The binder covers a patch of β-sheet and adjoining loops on BrnT, the ribonuclease toxin of a bacterial type II toxin-antitoxin system. Hydrophobic side chains lie here among acidic and basic ones. All structures and binding effects described come from computation rather than measurement.

Target sequence: MKNPRLSSSINLKSDRLLEIRAKSEGEPRFLLIGMISEKHWSAVVTYREERIRLISVRRSRKKEVDIYES

Starting antibody Fv: VH: EVQLQESGPGLAKPSQTLSLTCSVTGSVNPLDSWNWIRKFPGNKLEYMGYIKYGGSTNYNPSLKSQISITRDTSKNHYYLQLNSVTTEDTATYYCARSLGSTFIFDVWGTGTTVTVSS VL: DIVLTQSPASLPVSLGQRATISCRASKSINDGVYNNLHWYQQKPGQPPKPLIYLASYRQSGVPARFSGSGSGTDFTLNIHPVEEEDAATYYCQHYLDNDITFGGGTKLEIK

Computed backbone of the complex, before any changes:
């Protein structure tokens, strides 16, 4: 699986997005969980300059999938 | 990038339904919420309600019997309807975008003033 | 529902001095991660402009002389040093559990 973090911005076109607040040392960060083509992805973002700024993206962990599907 | 502009009648009579439009240009995404806020004479702000990207709404409980927020996604327009207005609904009406769950209003329209009088 | 009480309602201040604006919530607006309190500046003829979000985080492009602090129920906006362009009305606002309200506003005036 290639690392999807190569994009500086990402638009998750999932039918549903779940947003979870994440502690950070600096500006506030949020975890977005979504599903594309039956695969769950988790993206760490910040809301900056009136847009969604992608920090990282990866396949969702089991706990994150469980929260998304609950 | 994202820009909002309110439009409305300027003047309404008591007991009428007030209808306002928020016209949005620029990108729209699933994390957007579209909010209505009004500013009364005397400079008090009142939050009125939102509609989310998916169409779900949330209203200020004090307005719940009067308010309806709807949208036309093909025009990228958001509508506020306020029934049975009184002179106490005289205000400047704003639409504003919030991104994500913070509900910080980061982009605002310029506002439209509505006077309710006989 | 949560009530935000701002004080003072009117704040005359001299250029270069510190302005301190208080916002008190009727119950805690901390969600376990962040304090859900935001600050706005509104100048005559303009819509409100966001300054501080989540109690203490400065919006992009906001000068460092603006700072926010506080937690739980008691919050403060500080402006130091006050400059001429800071004459405006300042509002706090919260969001918690689908409840969204504004404080009553503080009008900052340059003496």
């Amino acid at each position: 699986m290639k690392n999807p973090r190569l994009s500086s911005s990402i638009n998750l076109k999932s039918d549903r997005l779940l947003e979870i607040r994440a502690k950070s040392e600096g500006e506030p960060r949020f975890l977005l969980i979504g599903m594309i083509s039956e695969k769950h992805w988790s993206a760490v973002v910040t809301y900056r300059e009136e847009r969604i700024r992608l920090i990282s993206v990866r396949r969702s962990r089991k706990k994150e999938v469980d929260i998304y599907e609950s | 990038e994202v820009q909002l502009q309110e439009s409305g009648p300027g003047l309404a009579k008591p007991s009428q339904t007030l209808s306002l439009t928020c016209s949005v240009t620029g990108s729209v995404n699933p994390l957007d919420s579209w909010n209505w806020i009004r500013k009364f004479p005397g400079n008090k702000l009142e939050y009125m309600g939102y509609i989310k990207y998916g169409g779900s709404t949330n209203y200020n409980p004090s307005l719940k019997s009067q308010i309806s927020i709807t949208r036309d996604t093909s025009k990228n327009h958001y509508y506020l309807q306020l029934n049975s207005v009184t002179t106490e609904d005289t205000a400047t009406y704003y639409c504003a975008r919030s991104l994500g769950s913070t509900f910080i209003f980061d982009v605002w329209g310029t506002g439209t003033t509505v006077t309710v009088s006989s | 529902d949560i009530v935000l009480t701002q004080s003072p309602a009117s704040l005359p201040v001299s250029l270069g001095q510190r302005a301190t604006i208080s916002c008190r919530a009727s119950k805690s607006i901390n969600d376990g991660v962040y304090n859900n309190l935001h600050w706005y500046q509104q100048k005559p003829g303009q819509p409100p402009k966001p300054l501080i979000y989540l109690a203490s985080y400065r919006q992009s492009g906001v000068p460092a002389r603006f700072s926010g602090s506080g937690s739980g129920t008691d919050f403060t906006l500080n402006i130091h040093p006050v400059e001429e362009e800071d004459a405006a009305t300042y509002y706090c606002q919260h969001y918690l559990d689908n409840d969204i309200t504004f404080g009553g506003g503080t009008k900052l005036e340059i003496k």

Heavy- and light-chain residues carry the prefixes H: and L:, target residues carry none, and numbering is sequential along each chain. Initially, H:Leu31 and H:Leu99 lie against Tyr47 and Ile52, H:Ser101 hydrogen-bonds to Glu19 and Arg21, and the light chain gathers around Arg21 and Pro28. Each mutant is made from the best design so far, called the template.

In the mutant combining H:Val28 to Thr with H:Arg97 to Tyr, predicted recognition of the target is better. In CDR-H3, the arginine's hydrogen bond to the Glu50 backbone gives way to tyrosine packing against that residue, and L:Ser60 gains a hydrogen bond to Glu49. Neither residue at H:28 makes a lasting contact, but the two changes cannot be credited separately. Both enter the template.

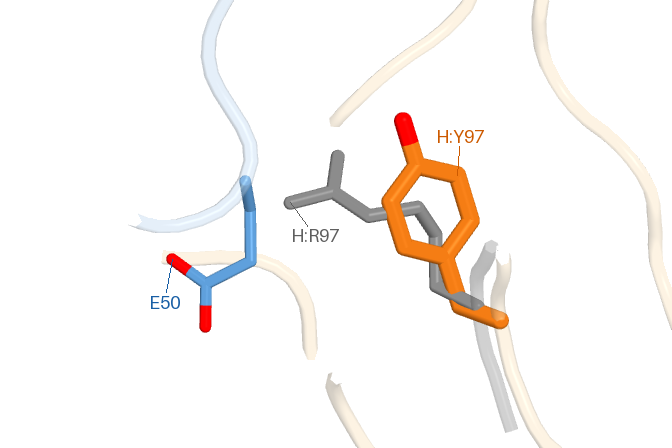
H:Arg97 to Tyr beside Glu50, with the old side chain gray, the new one orange and target residues blue. The close-ups each come from a single predicted structure, whose polar contacts are dashed; a bond that most other predictions lack is treated as absent in the text.

The expected effect of H:Gly100 to Leu, L:Asn36 to Tyr, L:Tyr53 to Val and L:Ser60 to Tyr is greatly reduced engagement. The original light-chain residues meet Arg21, Pro28 and Glu49 respectively, while the glycine grazes Glu19 and Tyr47. The mutant cannot be placed reliably, so its contacts are unknown.

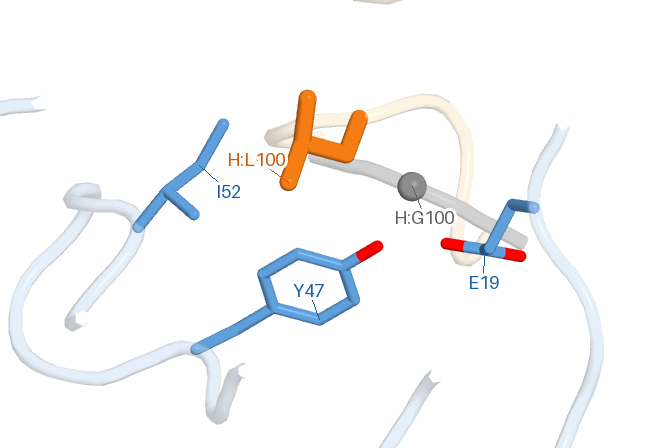
H:Gly100 to Leu, laid onto the template's pose near Glu19, Tyr47 and Ile52.

If H:Ser101 to Arg is introduced, the predicted verdict is severe impairment. This CDR-H3 serine bonds to Glu19 and Arg21 through both backbone and hydroxyl. No dependable binding mode emerges with arginine, which probably crowds the site and brings positive charge too near Arg21.

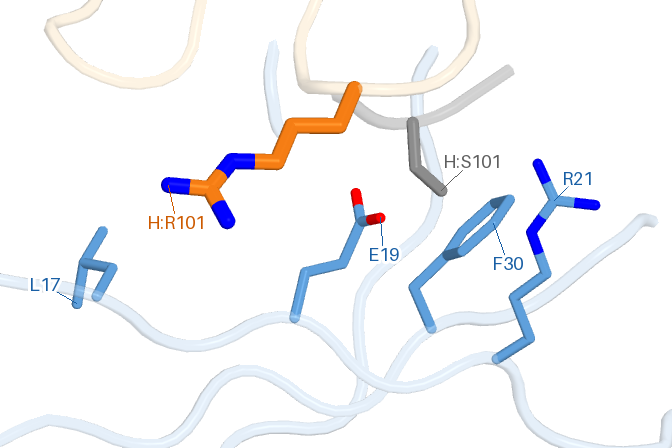
H:Ser101 to Arg, laid onto the template's pose among Leu17, Glu19, Arg21 and Phe30.

The modelled interface after H:Asp106 to Gly is more stable. Either residue only brushes Glu50, so direct contacts do not explain the gain. Removing a carboxylate near an acidic target loop may ease repulsion, or glycine may let CDR-H3 settle differently. The change is kept.

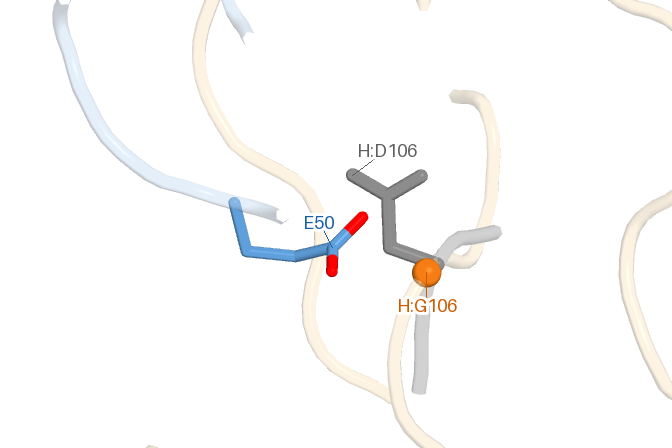
H:Asp106 to Gly near Glu50.

With H:Tyr97 to Arg, H:Leu99 to Gln, H:Ser101 to Thr and H:Gly106 to Asp in place, predicted engagement is far worse than the template's. Leucine lies against Tyr47, Glu50, Arg51 and Ile52, whereas glutamine retains only Tyr47. Threonine preserves the bonds to Glu19 and Arg21. Lost hydrophobic packing is a likely cause, though the mutant also reverses two accepted changes.

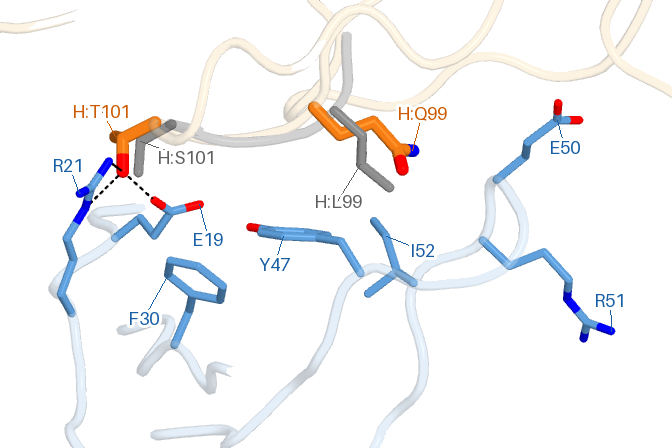
H:Ser101 to Thr and H:Leu99 to Gln, with Glu19, Arg21, Tyr47 and Ile52.

In the mutant carrying H:Tyr97 to Arg, H:Leu99 to Glu, H:Ile104 to Ser and L:Asp31 to Asn, computed recognition is much poorer. Its position on the target is uncertain. Asparagine cannot keep the aspartate's salt bridge to Arg21, and glutamate would put negative charge in the leucine's place beside Glu50. Either could contribute.

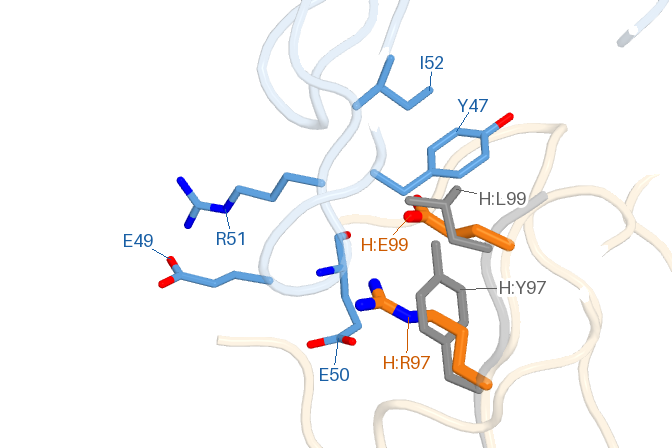
H:Leu99 to Glu and H:Tyr97 to Arg, laid onto the template's pose near Tyr47, Glu50 and Ile52.

The predicted effect of L:Tyr53 to Val alone is a large reduction in engagement. The framework tyrosine rests on Pro28, while valine finds no steady partner. H:Thr102 gains contact with Tyr47, but H:Pro30 leaves Leu17, H:Leu31 leaves Tyr47, and H:Ser101 loses a hydrogen bond to Arg21. Such scattered effects suggest that the whole Fv shifts.

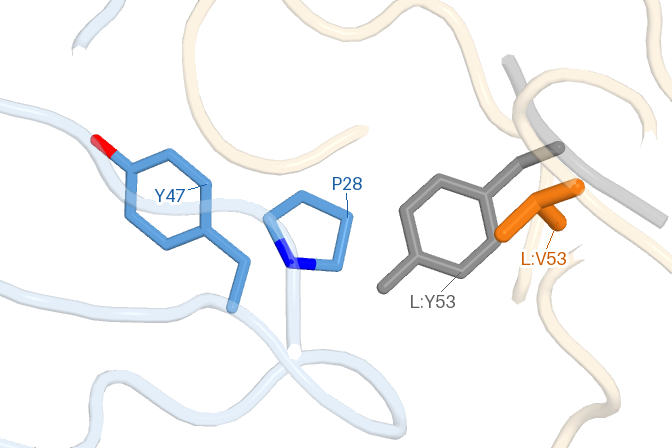
L:Tyr53 to Val, with Pro28 and Tyr47.

If H:Pro30 to Ile, H:Leu99 to Phe, H:Ser101 to Tyr and L:Tyr34 to Phe are introduced, binding is expected to suffer badly. No trustworthy complex emerges. Two new rings may overfill the space around CDR-H3, and phenylalanine at L:34 lacks the hydroxyl that presumably bonds to the backbone of Ala22 and Arg29.

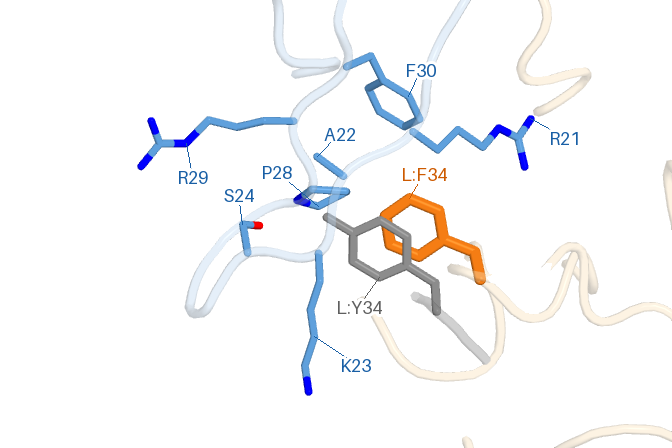
L:Tyr34 to Phe among Arg21, Ala22, Pro28 and Arg29.

The interface after L:Leu96 to Tyr is predicted to be about as stable as before. Neither side chain at this CDR-L3 position stays in touch with the target, which fits the neutral result. The template keeps leucine.

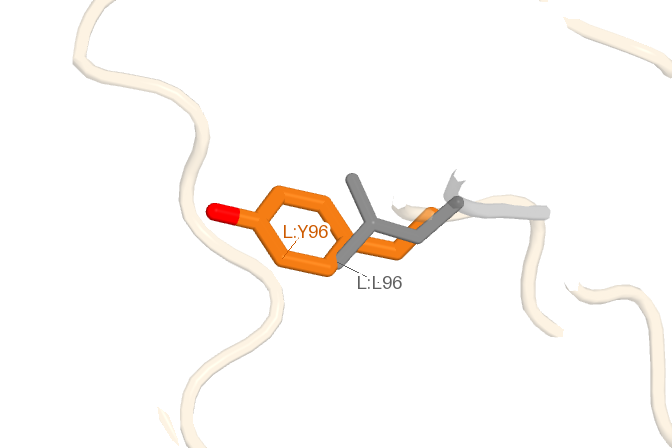
L:Leu96 to Tyr, with no target residue near enough to draw.

With H:Val107 to Ile in place, modelled engagement is about as good as the template's. Both side chains lean on Glu50 from the end of CDR-H3, and the extra carbon appears to add little. Valine stays.

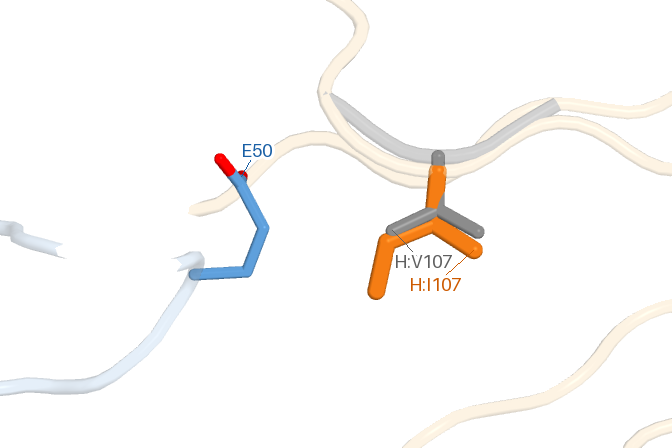
H:Val107 to Ile beside Glu50.

In the mutant with H:Thr28 to Asp, H:Pro30 to Ala, L:Asn36 to Val and L:Tyr53 to Arg, predicted recognition is better. In CDR-H1, aspartate forms a salt bridge and a backbone hydrogen bond with Lys13, where threonine has no regular partner. Alanine keeps the proline's contact with Leu17 and bonds backbone to backbone with Leu12, plausibly through the amide hydrogen that proline lacks.

In the light chain, L:Val36 gives up a hydrogen bond to Arg21, L:Arg53 leaves Pro28 and approaches the like-charged Arg48, and L:Tyr34 gains contact with Phe30. The CDR-H1 gains may outweigh the apparent costs, but no change is tested alone. All four pass into the template.

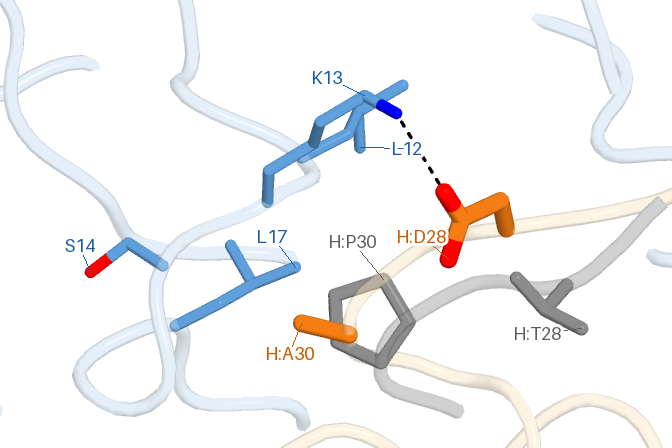
H:Pro30 to Ala and H:Thr28 to Asp, with Leu12, Lys13, Ser14 and Leu17.

The computed effect of H:Leu31 to Thr with H:Tyr53 to Lys is sharply reduced engagement. Leucine nestles among Leu17, Leu32, Tyr47 and Ile52, which the shorter, more polar threonine scarcely reaches. In CDR-H2, lysine trades the tyrosine's packing against Lys13 for a hydrogen bond to its backbone, and H:Asn29 shifts from Leu12 to Ile52. The underfilled hydrophobic patch is a likely cause, although a second lysine near Lys13 may also cost something.

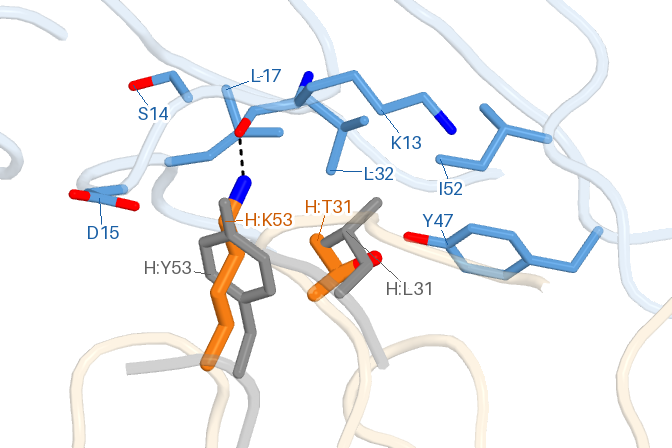
H:Leu31 to Thr and H:Tyr53 to Lys, with Lys13, Leu17, Leu32, Tyr47 and Ile52.

If H:Asp28 to Ser, H:Gly54 to Ser, H:Leu99 to Gln and L:Arg53 to Tyr are introduced, the prediction is much weaker binding. The Lys13 salt bridge disappears, glutamine holds Tyr47 and Ile52 but not Glu50 or Arg51, and L:Val33 leaves Lys23. Restoring the tyrosine against Pro28 apparently does not compensate.

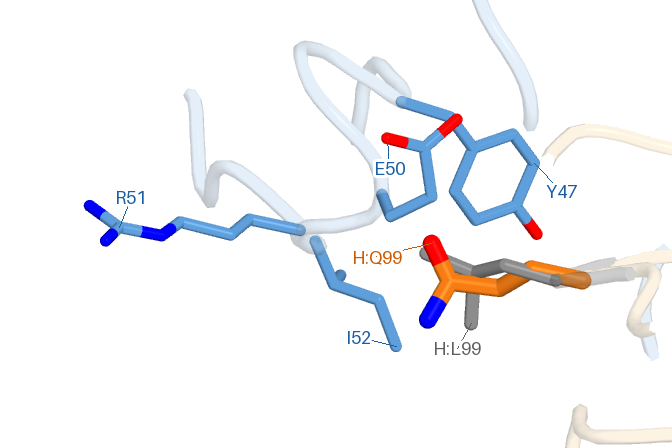
H:Leu99 to Gln among Tyr47, Glu50, Arg51 and Ile52.

The modelled interface after H:Gly100 to Asn is less stable. Asparagine presses against Tyr47, which glycine only skims, but H:Leu31 exchanges Tyr47 and Ile52 for Glu19, and H:Tyr97 parts from Glu50. A side chain here seems to gain its contact at its neighbours' expense.

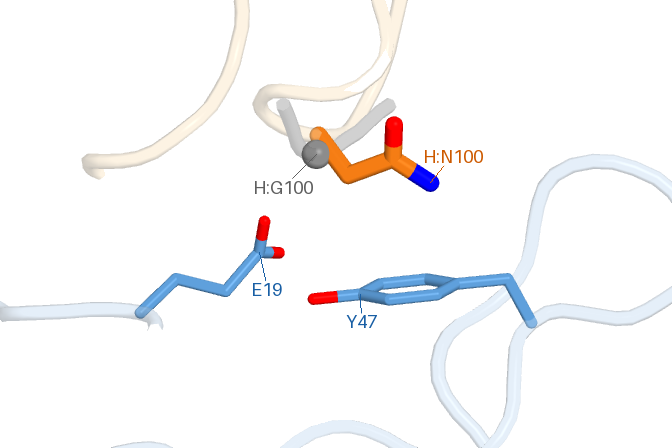
H:Gly100 to Asn near Glu19 and Tyr47.

With H:Gly100 to His in place, the target is expected to be engaged far worse than by the template. Histidine also reaches Tyr47, while H:Asp28 loses its salt bridge, H:Leu31 leaves Ile52, and the H:Ser101 backbone releases Arg21. Together with the asparagine and leucine mutants, this suggests there is little room for a side chain.

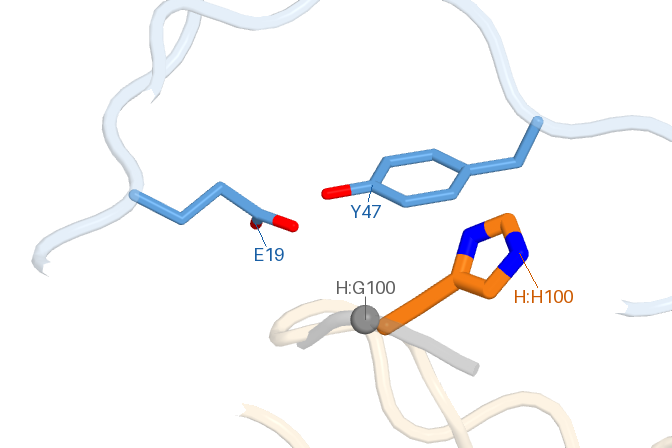
H:Gly100 to His near Glu19 and Tyr47.

In the mutant bearing H:Ser27 to Ile, H:Tyr53 to Asp, H:Leu99 to Phe and H:Thr102 to Asp, predicted recognition is far poorer. The complex is too uncertain to assign new contacts. The aspartates replace side chains that rest on Lys13 and Phe30, and charge beside the Phe30 ring may be costly. Phenylalanine may also fit the leucine's site badly.

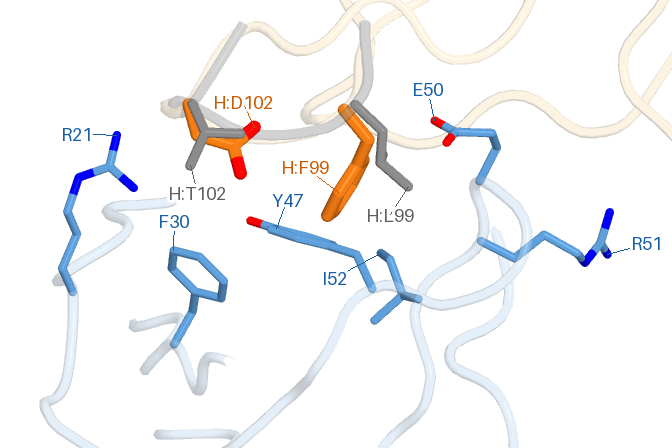
H:Leu99 to Phe and H:Thr102 to Asp, with Arg21, Phe30, Tyr47 and Ile52.

The best design overall differs from the start by H:Val28 to Asp, H:Pro30 to Ala, H:Arg97 to Tyr, H:Asp106 to Gly, L:Asn36 to Val and L:Tyr53 to Arg. Its interface is modelled with confidence, and its predicted binding is far better than that of the starting Fv.

Final sequence: VH: EVQLQESGPGLAKPSQTLSLTCSVTGSDNALDSWNWIRKFPGNKLEYMGYIKYGGSTNYNPSLKSQISITRDTSKNHYYLQLNSVTTEDTATYYCAYSLGSTFIFGVWGTGTTVTVSS VL: DIVLTQSPASLPVSLGQRATISCRASKSINDGVYNVLHWYQQKPGQPPKPLIRLASYRQSGVPARFSGSGSGTDFTLNIHPVEEEDAATYYCQHYLDNDITFGGGTKLEIK

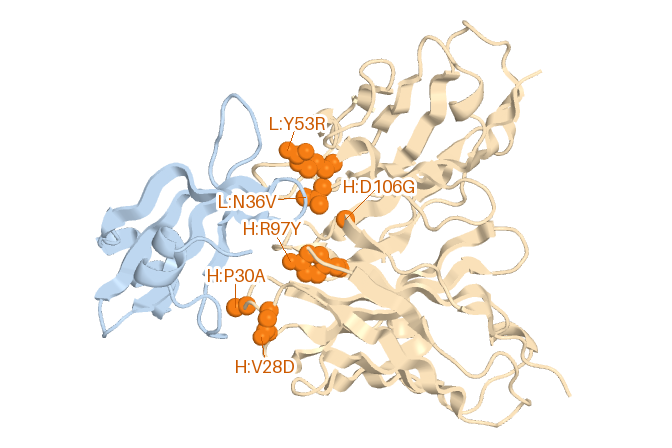
The final complex, with the target pale blue, the binder pale orange and side chains that differ from the start as orange spheres.

On this target, the predictions favor an aliphatic core with well-placed polar contacts beside it. Leucines at H:31 and H:99 cover the patch around Tyr47 and Ile52, glycine at H:100 appears to leave them room, and a small hydroxyl side chain at H:101 meets Glu19 and Arg21. An acid at L:31 pairs with Arg21, and tyrosine at L:34 bonds to the nearby loop backbone. At the edges, the favored design has aspartate at H:28 and alanine at H:30 for the loop carrying Leu12 and Lys13, tyrosines at H:53 and H:97 against Lys13 and Glu50, and glycine in place of aspartate at H:106.

Single changes argue most directly against added bulk at H:100, arginine at H:101 and valine at L:53, where the longer tyrosine and arginine both occur in favored designs. The predictions also discourage threonine at H:31 and polar or aromatic replacements at H:99, though that evidence comes only from combined changes.